Interviewer: The target is a heavy-metal-associated domain-containing protein from a Deltaproteobacteria bacterium.

Target sequence: MDNTQVVDEFLDNIRYLKVVHHVPGRIRVKASLAGIMKFAGVDQQAMKEVIARIPGIRDYRLNKKAFSVVIEYDTEKLAFELWEKIGRLSENPQNREEVKNQLLDILSD

Starting nanobody, numbered sequentially: QVQLVESGGGLVQAGGSLRLSCAASGYTSSILVVGWFRQAPGKEREGVAAMIVRNGEKLYADSVKGRFTISRDKGKNTVYLQMDSLKPEDTATYYCAALVDGSSSSNFFQWGQGTQVTVSS

This is the structural model for those sequences.
Amino acid sequence: MDNTQVVDEFLDNIRYLKVVHHVPGRIRVKASLAGIMKFAGVDQQAMKEVIARIPGIRDYRLNKKAFSVVIEYDTEKLAFELWEKIGRLSENPQNREEVKNQLLDILSD
Amino acid sequence: QVQLVESGGGLVQAGGSLRLSCAASGYTSSILVVGWFRQAPGKEREGVAAMIVRNGEKLYADSVKGRFTISRDKGKNTVYLQMDSLKPEDTATYYCAALVDGSSSSNFFQWGQGTQVTVSS
């Protein structure tokens, strides 16, 4: 799967995730009701391999039983403002191409 | 493994109430999420309400918020769905479902056989 397909799939699945708390360098995300059903069979090892491809992630803590994850990231590599745009993308669909291009630039580095 | 048995369905007038029950047996300590799903003819199965076992968090579909309440009888491994202010649109087969922690890193759903709820106008 190339980077464009990865980014498109990620942006298409945002509706299954909810931001619980976000400060610069740290974001907590949980699955929605639909997300629990969508992601129920996800292999933990496969998830770790996906996360390892993302530059700028410093650490993560998966809480499998609460269906949540806390991600700690380098704000110089993954901007706080980018995460905020992603979280509002359903309300601002005109921003999708800008967000996609920013994500592709991050993954190409 | 885990067995799920629903009860409490039936025919009810719009504005009425029903209480569904789901009895769980077997390896119930492996249940991560328990809840209710429904499927109307010609529609995809949809989540209605769920409870995350670890922390007791309750999740509801927007279409049922304020009308339906999920609850659990801790000592009897029974989950309930109290359905108030029922509408004809709530007519569906209701399934109890459990997300079960598998022996590997993969989880799977276990489903009950379903109980019919019919709401007449």

Designer: All the structures and outcomes we discuss are computed predictions, not laboratory measurements.

Interviewer: What happens with Asn55Arg and Phe109Leu in the nanobody?

Designer: Predicted binding is reduced, so the starting design remains the incumbent. In that design, CDR2's Asn55 only grazes target Ala66, while CDR3's Phe109 rests against Met37 and Ala40 on a target helix. Leucine may cover that hydrophobic patch less well, but the candidate has no reliable pose to check this against.

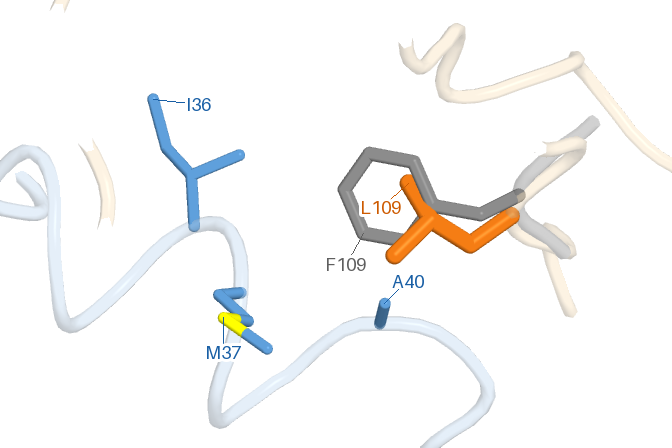
Phe109Leu beside target Ile36, Met37 and Ala40, with the old side chain gray, the new one orange and target residues blue. The close-ups each come from a single predicted structure, whose polar contacts are dashed; the text goes by what most predictions agree on, which may be fewer bonds.

Interviewer: How about Leu32Gly with Ser106Leu?

Designer: The pair is predicted to be deleterious. Leu32 in CDR1 lies against target Lys65 and Phe67, and glycine has no side chain to offer them. Ser106 in CDR3 has no consistent partner to lose. That makes position 32 the likelier culprit, although the candidate cannot be placed with confidence.

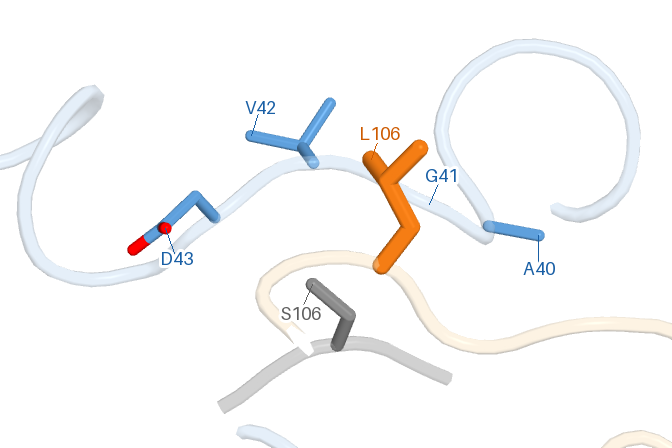
Ser106Leu, overlaid on the earlier pose, near target Ala40, Gly41, Val42 and Asp43.

Interviewer: And Leu32Ile together with Leu99Ala?

Designer: That gives a predicted loss, again without a dependable pose. Both leucines contact target Phe67, and Leu99 in CDR3 also meets target Ala40. Isoleucine branches closer to the backbone and alanine is much shorter, so either could loosen the fit around that ring.

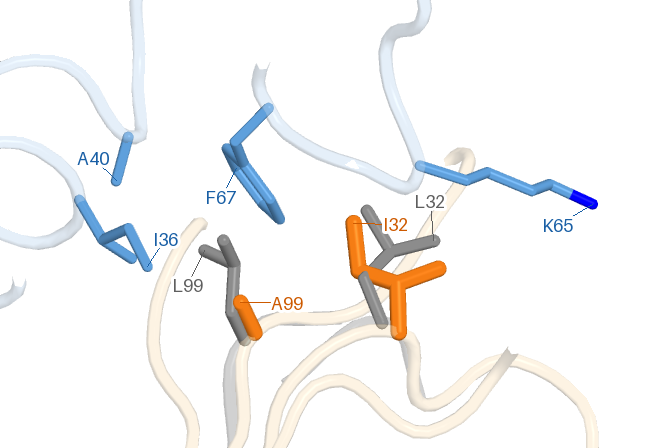
Leu32Ile and Leu99Ala, overlaid on the earlier pose, with target Ile36, Ala40, Lys65 and Phe67.

Interviewer: What do Arg54Phe and Asn107Phe do?

Designer: Predicted binding is improved, and this candidate becomes the incumbent. In CDR2, Arg54 lies against target Lys65; phenylalanine keeps that contact and adds target Ala66. In CDR3, Asn107 hydrogen-bonds to target Lys64, whereas phenylalanine packs against it. Lysine's long hydrocarbon stem can support a ring, and removing arginine may also ease repulsion between positive charges. I cannot divide the credit between the mutations.

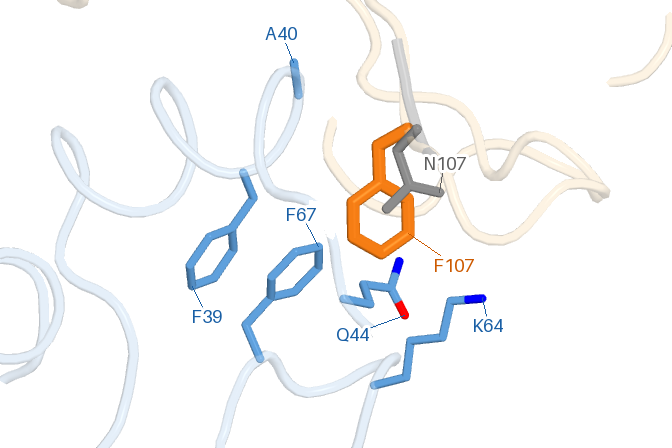
Asn107Phe with target Phe39, Ala40, Gln44, Lys64 and Phe67.

Interviewer: With both phenylalanines in place, what about Leu59Tyr and Asp101Tyr?

Designer: Predicted binding is reduced. CDR2's Leu59 sits on target Leu33 and Ile36, while tyrosine meets Leu33, Ala34 and Met37. In CDR3, Tyr101 replaces a salt bridge to target Lys64 with packing. The nanobody shifts, gaining contacts with target Leu33 and Ala40, but its Val33 and Ile52 leave target Ile36. The new contacts apparently fail to compensate.

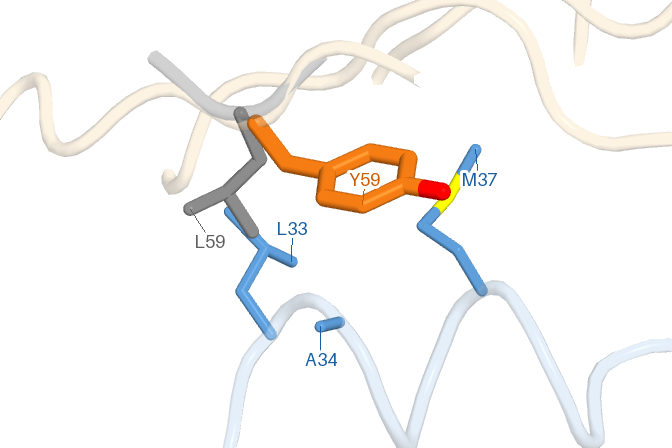
Leu59Tyr, with the old binder overlaid on the new pose, beside target Leu33, Ala34 and Met37.

Interviewer: How do Ala50Ser and Phe107Arg fare?

Designer: They are predicted to be deleterious. Position 50 in CDR2 only skims target Leu33 as alanine, and Leu33 and Ile36 as serine. Arg107 gives up the ring's packing on target Lys64 for glancing contacts, and brings positive charge near that lysine, which may be unfavorable. The nanobody's Leu32 also loses target Phe67.

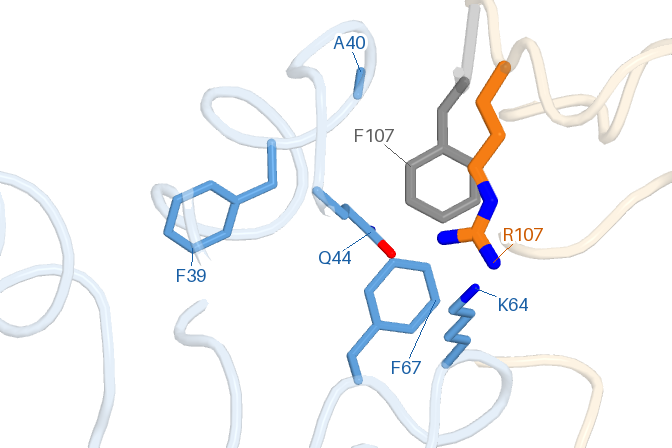
Phe107Arg with target Phe39, Ala40, Gln44, Lys64 and Phe67.

Interviewer: What about Leu32Ile paired with Leu99Arg?

Designer: The predicted loss is large, and no trustworthy pose emerges. In the incumbent, both leucines touch target Phe67, with Leu99 also against target Ala40. Burying arginine's charge there would plausibly be costly, but the mutation at 32 may contribute too.

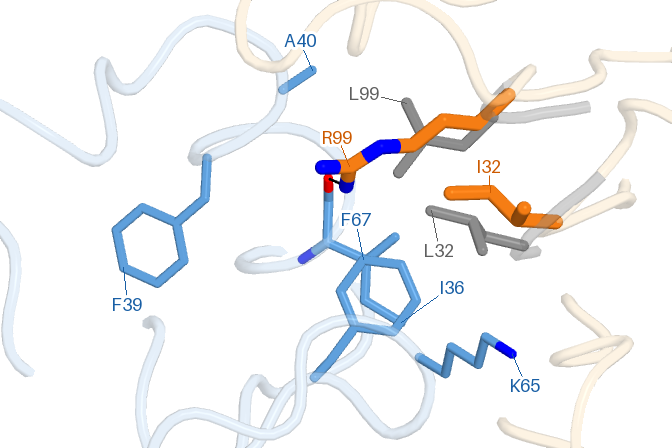
Leu99Arg and Leu32Ile with target Ile36, Phe39, Ala40, Lys65 and Phe67.

Interviewer: What comes of Ile52Thr and Glu57Ser, both in CDR2?

Designer: Predicted binding is greatly reduced. Ile52 nestles against target Ile36 and Phe67, whereas the smaller, more polar threonine only brushes Lys65 and Phe67. Glu57 lies along target Lys30 and forms a salt bridge with it, while serine finds no lasting partner. Losing hydrophobic packing and a charge pair together could explain the size of the drop.

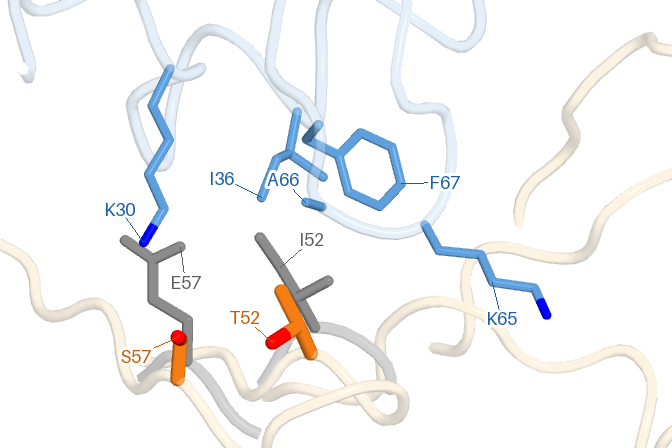
Ile52Thr and Glu57Ser with target Lys30, Ile36, Lys65, Ala66 and Phe67.

Interviewer: And Phe54Tyr with Ser105Lys?

Designer: These are predicted to be neutral, and the incumbent stays. Tyrosine covers target Lys65 and Ala66 as phenylalanine does. Position 105 in CDR3 keeps its backbone hydrogen bond to target Gln44, a kind of contact that can survive a side-chain swap.

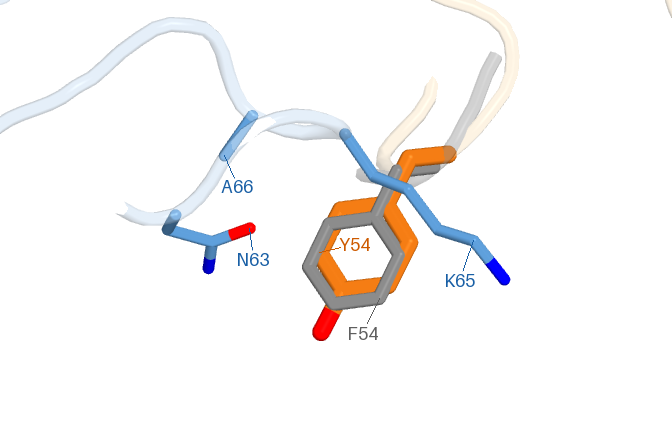
Phe54Tyr with target Asn63, Lys65 and Ala66.

Interviewer: Where do Ile52Asp and Phe107Met lead?

Designer: To a predicted loss. Aspartate drops isoleucine's packing on target Ile36 and Phe67, keeping only faint contact with Leu33 and Phe67; its charge probably suits that nonpolar surface poorly. Met107 still packs on target Lys64 and adds a backbone hydrogen bond to target Gln44. However, the pose moves, and despite new contacts elsewhere, the nanobody's Glu57 loses its salt bridge and Leu99 leaves target Phe67.

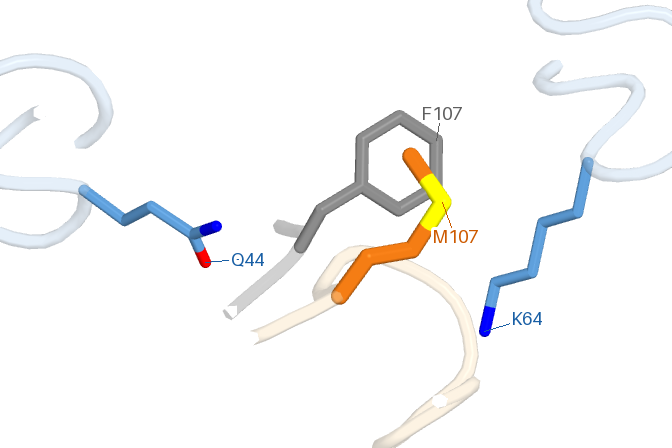
Phe107Met, with the old binder overlaid on the new pose, beside target Gln44 and Lys64.

Interviewer: What is the effect of Val33Pro and Ser106Thr?

Designer: Predicted binding is reduced. CDR1's Val33 spans target Ile36 and Phe67, but proline retains only Phe67, and the nanobody's Ile52 also lets go of Ile36. Thr106 loses serine's marginal contact with target Gln44. Ser105 gains hydrogen bonds and Phe109 picks up target Ile36, yet these seem not to make up the difference.

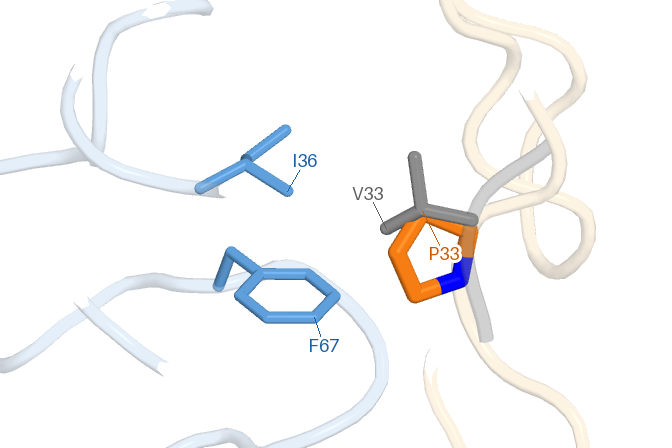
Val33Pro with target Ile36 and Phe67.

Interviewer: How about Asn55Asp and Glu57Trp?

Designer: The combination is predicted to be beneficial and becomes the incumbent. Asn55 hardly reaches target Lys30, but aspartate forms a salt bridge with it, taking over Glu57's role. Trp57 packs against both Lys30 and Val20 on the target's strands. My reading is that the pair preserves charge pairing while burying more hydrophobic surface. Elsewhere the contacts rearrange: for example, the nanobody's Leu99 gains target Met37 while its Phe37 loses it.

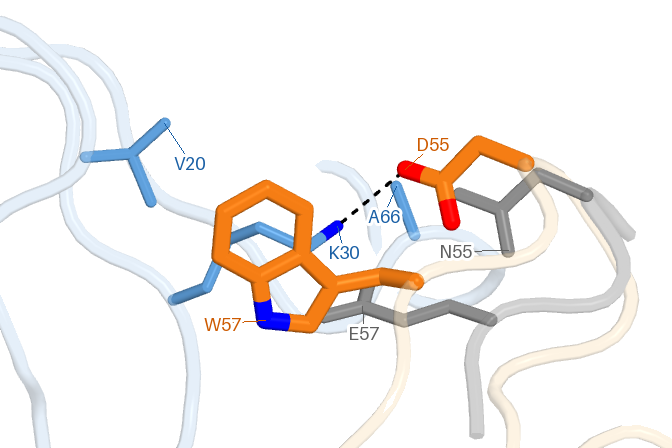
Glu57Trp and Asn55Asp with target Val20, Lys30 and Ala66.

Interviewer: Starting from that design, what do Phe54Asp and Trp57Ser give?

Designer: A predicted loss. Asp54 keeps contact with target Lys65 but loses Ala66, and no salt bridge appears. Ser57 gives up target Val20 and scarcely reaches Lys30. Small polar side chains seem unable to replace the surface that the rings cover.

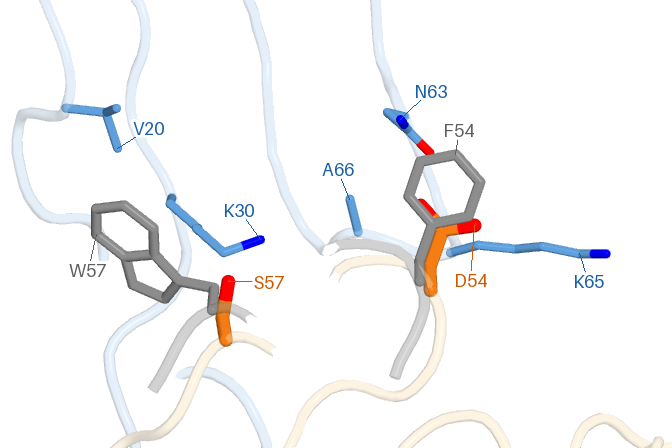
Phe54Asp and Trp57Ser with target Val20, Lys30, Asn63, Lys65 and Ala66.

Interviewer: What about Leu59His alongside Phe109Leu?

Designer: They are predicted to be strongly deleterious. His59 gains a hydrogen bond to the backbone of target Ala31 and keeps Ser32 and Leu33, but loses leucine's contact with Ile36. Leu109 still meets target Met37, as phenylalanine does, while neighboring contacts reshuffle. Losing Ile36 may matter, as with Tyr59, but the contacts do not fully explain so large a drop.

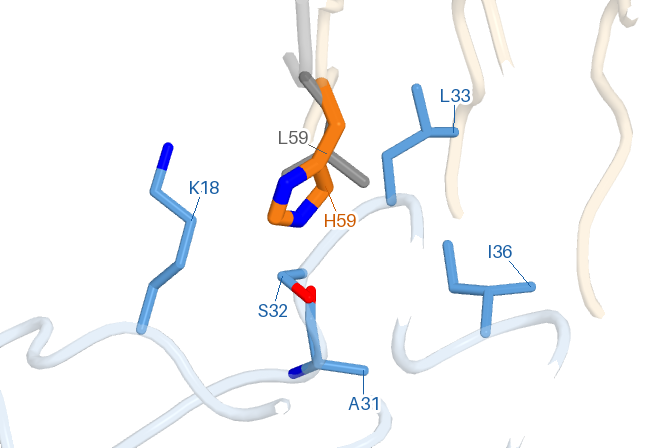
Leu59His with target Lys18, Ala31, Ser32, Leu33 and Ile36.

Interviewer: And Leu32Ile with Ile52Phe?

Designer: Predicted binding is sharply reduced. Ile32 moves from target Phe67 to Lys65. Phe52 keeps isoleucine's current partners, target Ala66 and Phe67, and adds Lys30 and Ile36, but the nanobody's Val33 loses both Ile36 and Phe67. The larger ring may crowd out its neighbors, though every candidate containing Ile32 has also lost ground.

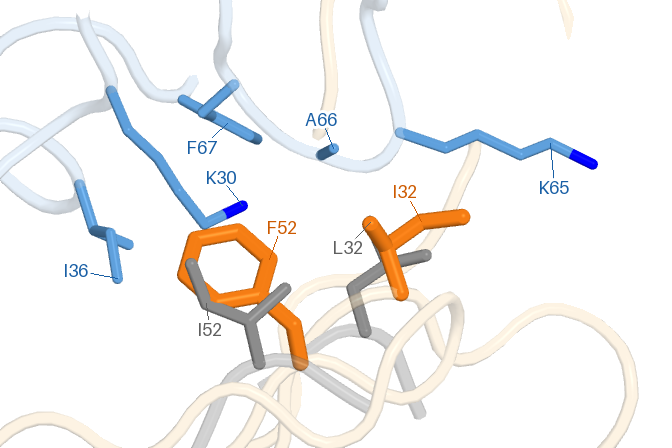
Ile52Phe and Leu32Ile with target Lys30, Ile36, Lys65, Ala66 and Phe67.

Interviewer: What happens with Phe54Glu and Trp57Glu?

Designer: The result is a predicted loss. Glu54 keeps the ring's contacts with target Lys65 and Ala66, while Glu57 keeps target Lys30 but loses Val20. Neither forms a salt bridge, and the nanobody's Leu32 comes off target Phe67. Simply placing acids near lysines appears to be no substitute for aromatic packing.

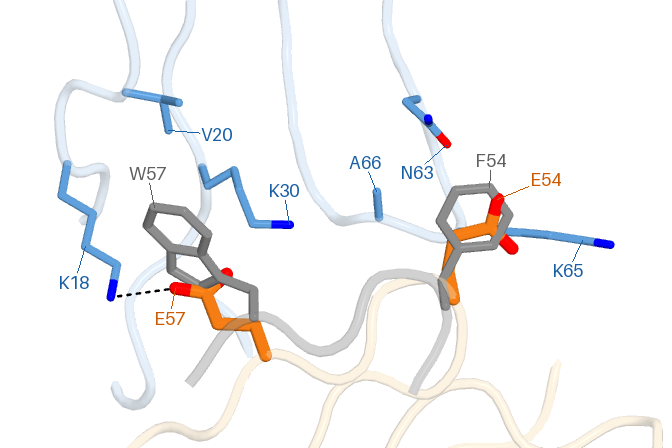
Phe54Glu and Trp57Glu with target Lys18, Val20, Lys30, Asn63, Lys65 and Ala66.

Interviewer: How do Ile52Trp and Asp55Trp turn out?

Designer: Predicted binding is greatly reduced, and the candidate's placement is uncertain. Tryptophan may be too bulky for Ile52's space against target Ala66 and Phe67, and at 55 it cannot make aspartate's salt bridge to target Lys30.

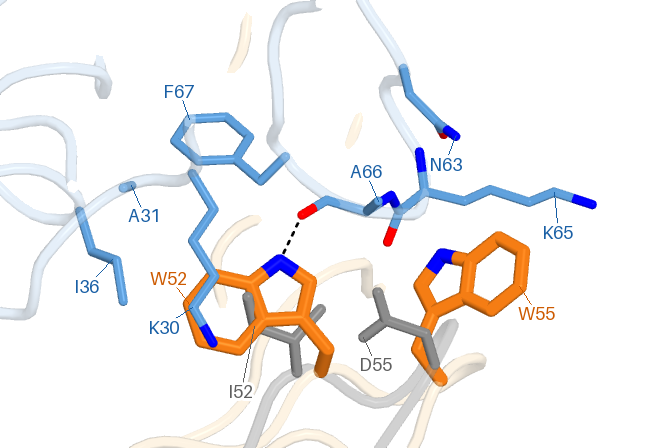
Ile52Trp and Asp55Trp with target Lys30, Ile36, Lys65, Ala66 and Phe67.

Interviewer: And Leu32Arg with Phe54His?

Designer: That pair is predicted to be deleterious. Leucine's packing on target Phe67 dwindles to a light touch with arginine. His54 retains target Lys65 and Ala66, though its ring is smaller and more polar. Weaker hydrophobic contact at either position could be responsible.

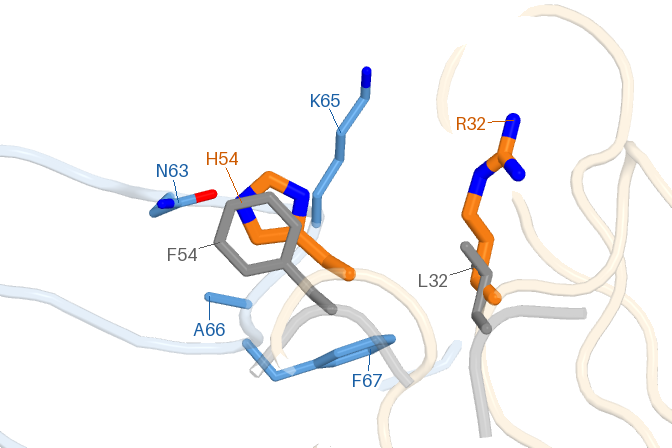
Phe54His and Leu32Arg with target Asn63, Lys65, Ala66 and Phe67.

Interviewer: Which design comes out best overall?

Designer: The incumbent carrying Arg54Phe, Asn55Asp, Glu57Trp and Asn107Phe. It shows a large predicted gain over the start, with moderate confidence in the modelled interface.

Its sequence is: QVQLVESGGGLVQAGGSLRLSCAASGYTSSILVVGWFRQAPGKEREGVAAMIVFDGWKLYADSVKGRFTISRDKGKNTVYLQMDSLKPEDTATYYCAALVDGSSSSFFFQWGQGTQVTVSS

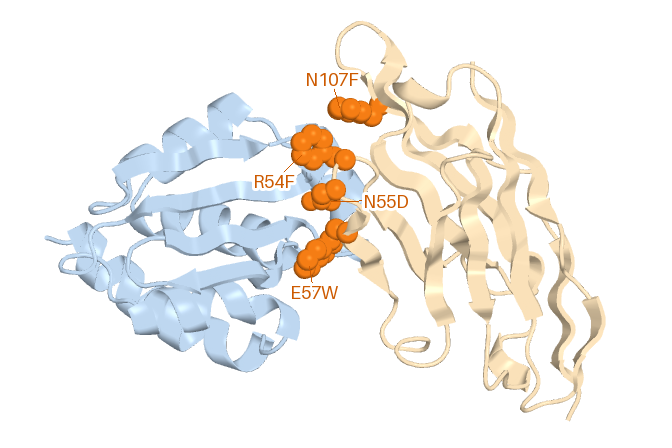
The final complex, with the target pale blue, the binder pale orange and side chains that differ from the start as orange spheres.

Interviewer: So what does this target want from a binder?

Designer: The predictions favor a close hydrophobic fit around target Phe67, Ile36 and Met37. On the nanobody, Leu32, Val33, Ile52 and Leu99 gather around Phe67, Leu59 lies on Leu33 and Ile36, and Phe109 covers Met37.

Around that core, they favor aromatic side chains: phenylalanine or tyrosine at 54 against target Lys65 and Ala66, tryptophan at 57 against target Val20 and Lys30, and phenylalanine at 107, which ends up on target Ala40. They also favor an acid paired with target Lys30, supplied here by Asp55. The nanobody's own framework Lys65 sits near target Lys18, a possible repulsion that remains untested.

The mutations come in pairs, so single-position lessons are inferences. Still, the predictions argue against shrinking, enlarging or charging the aliphatic core, trading the rings for small or charged residues, and accepting a new hydrogen bond at the expense of hydrophobic packing.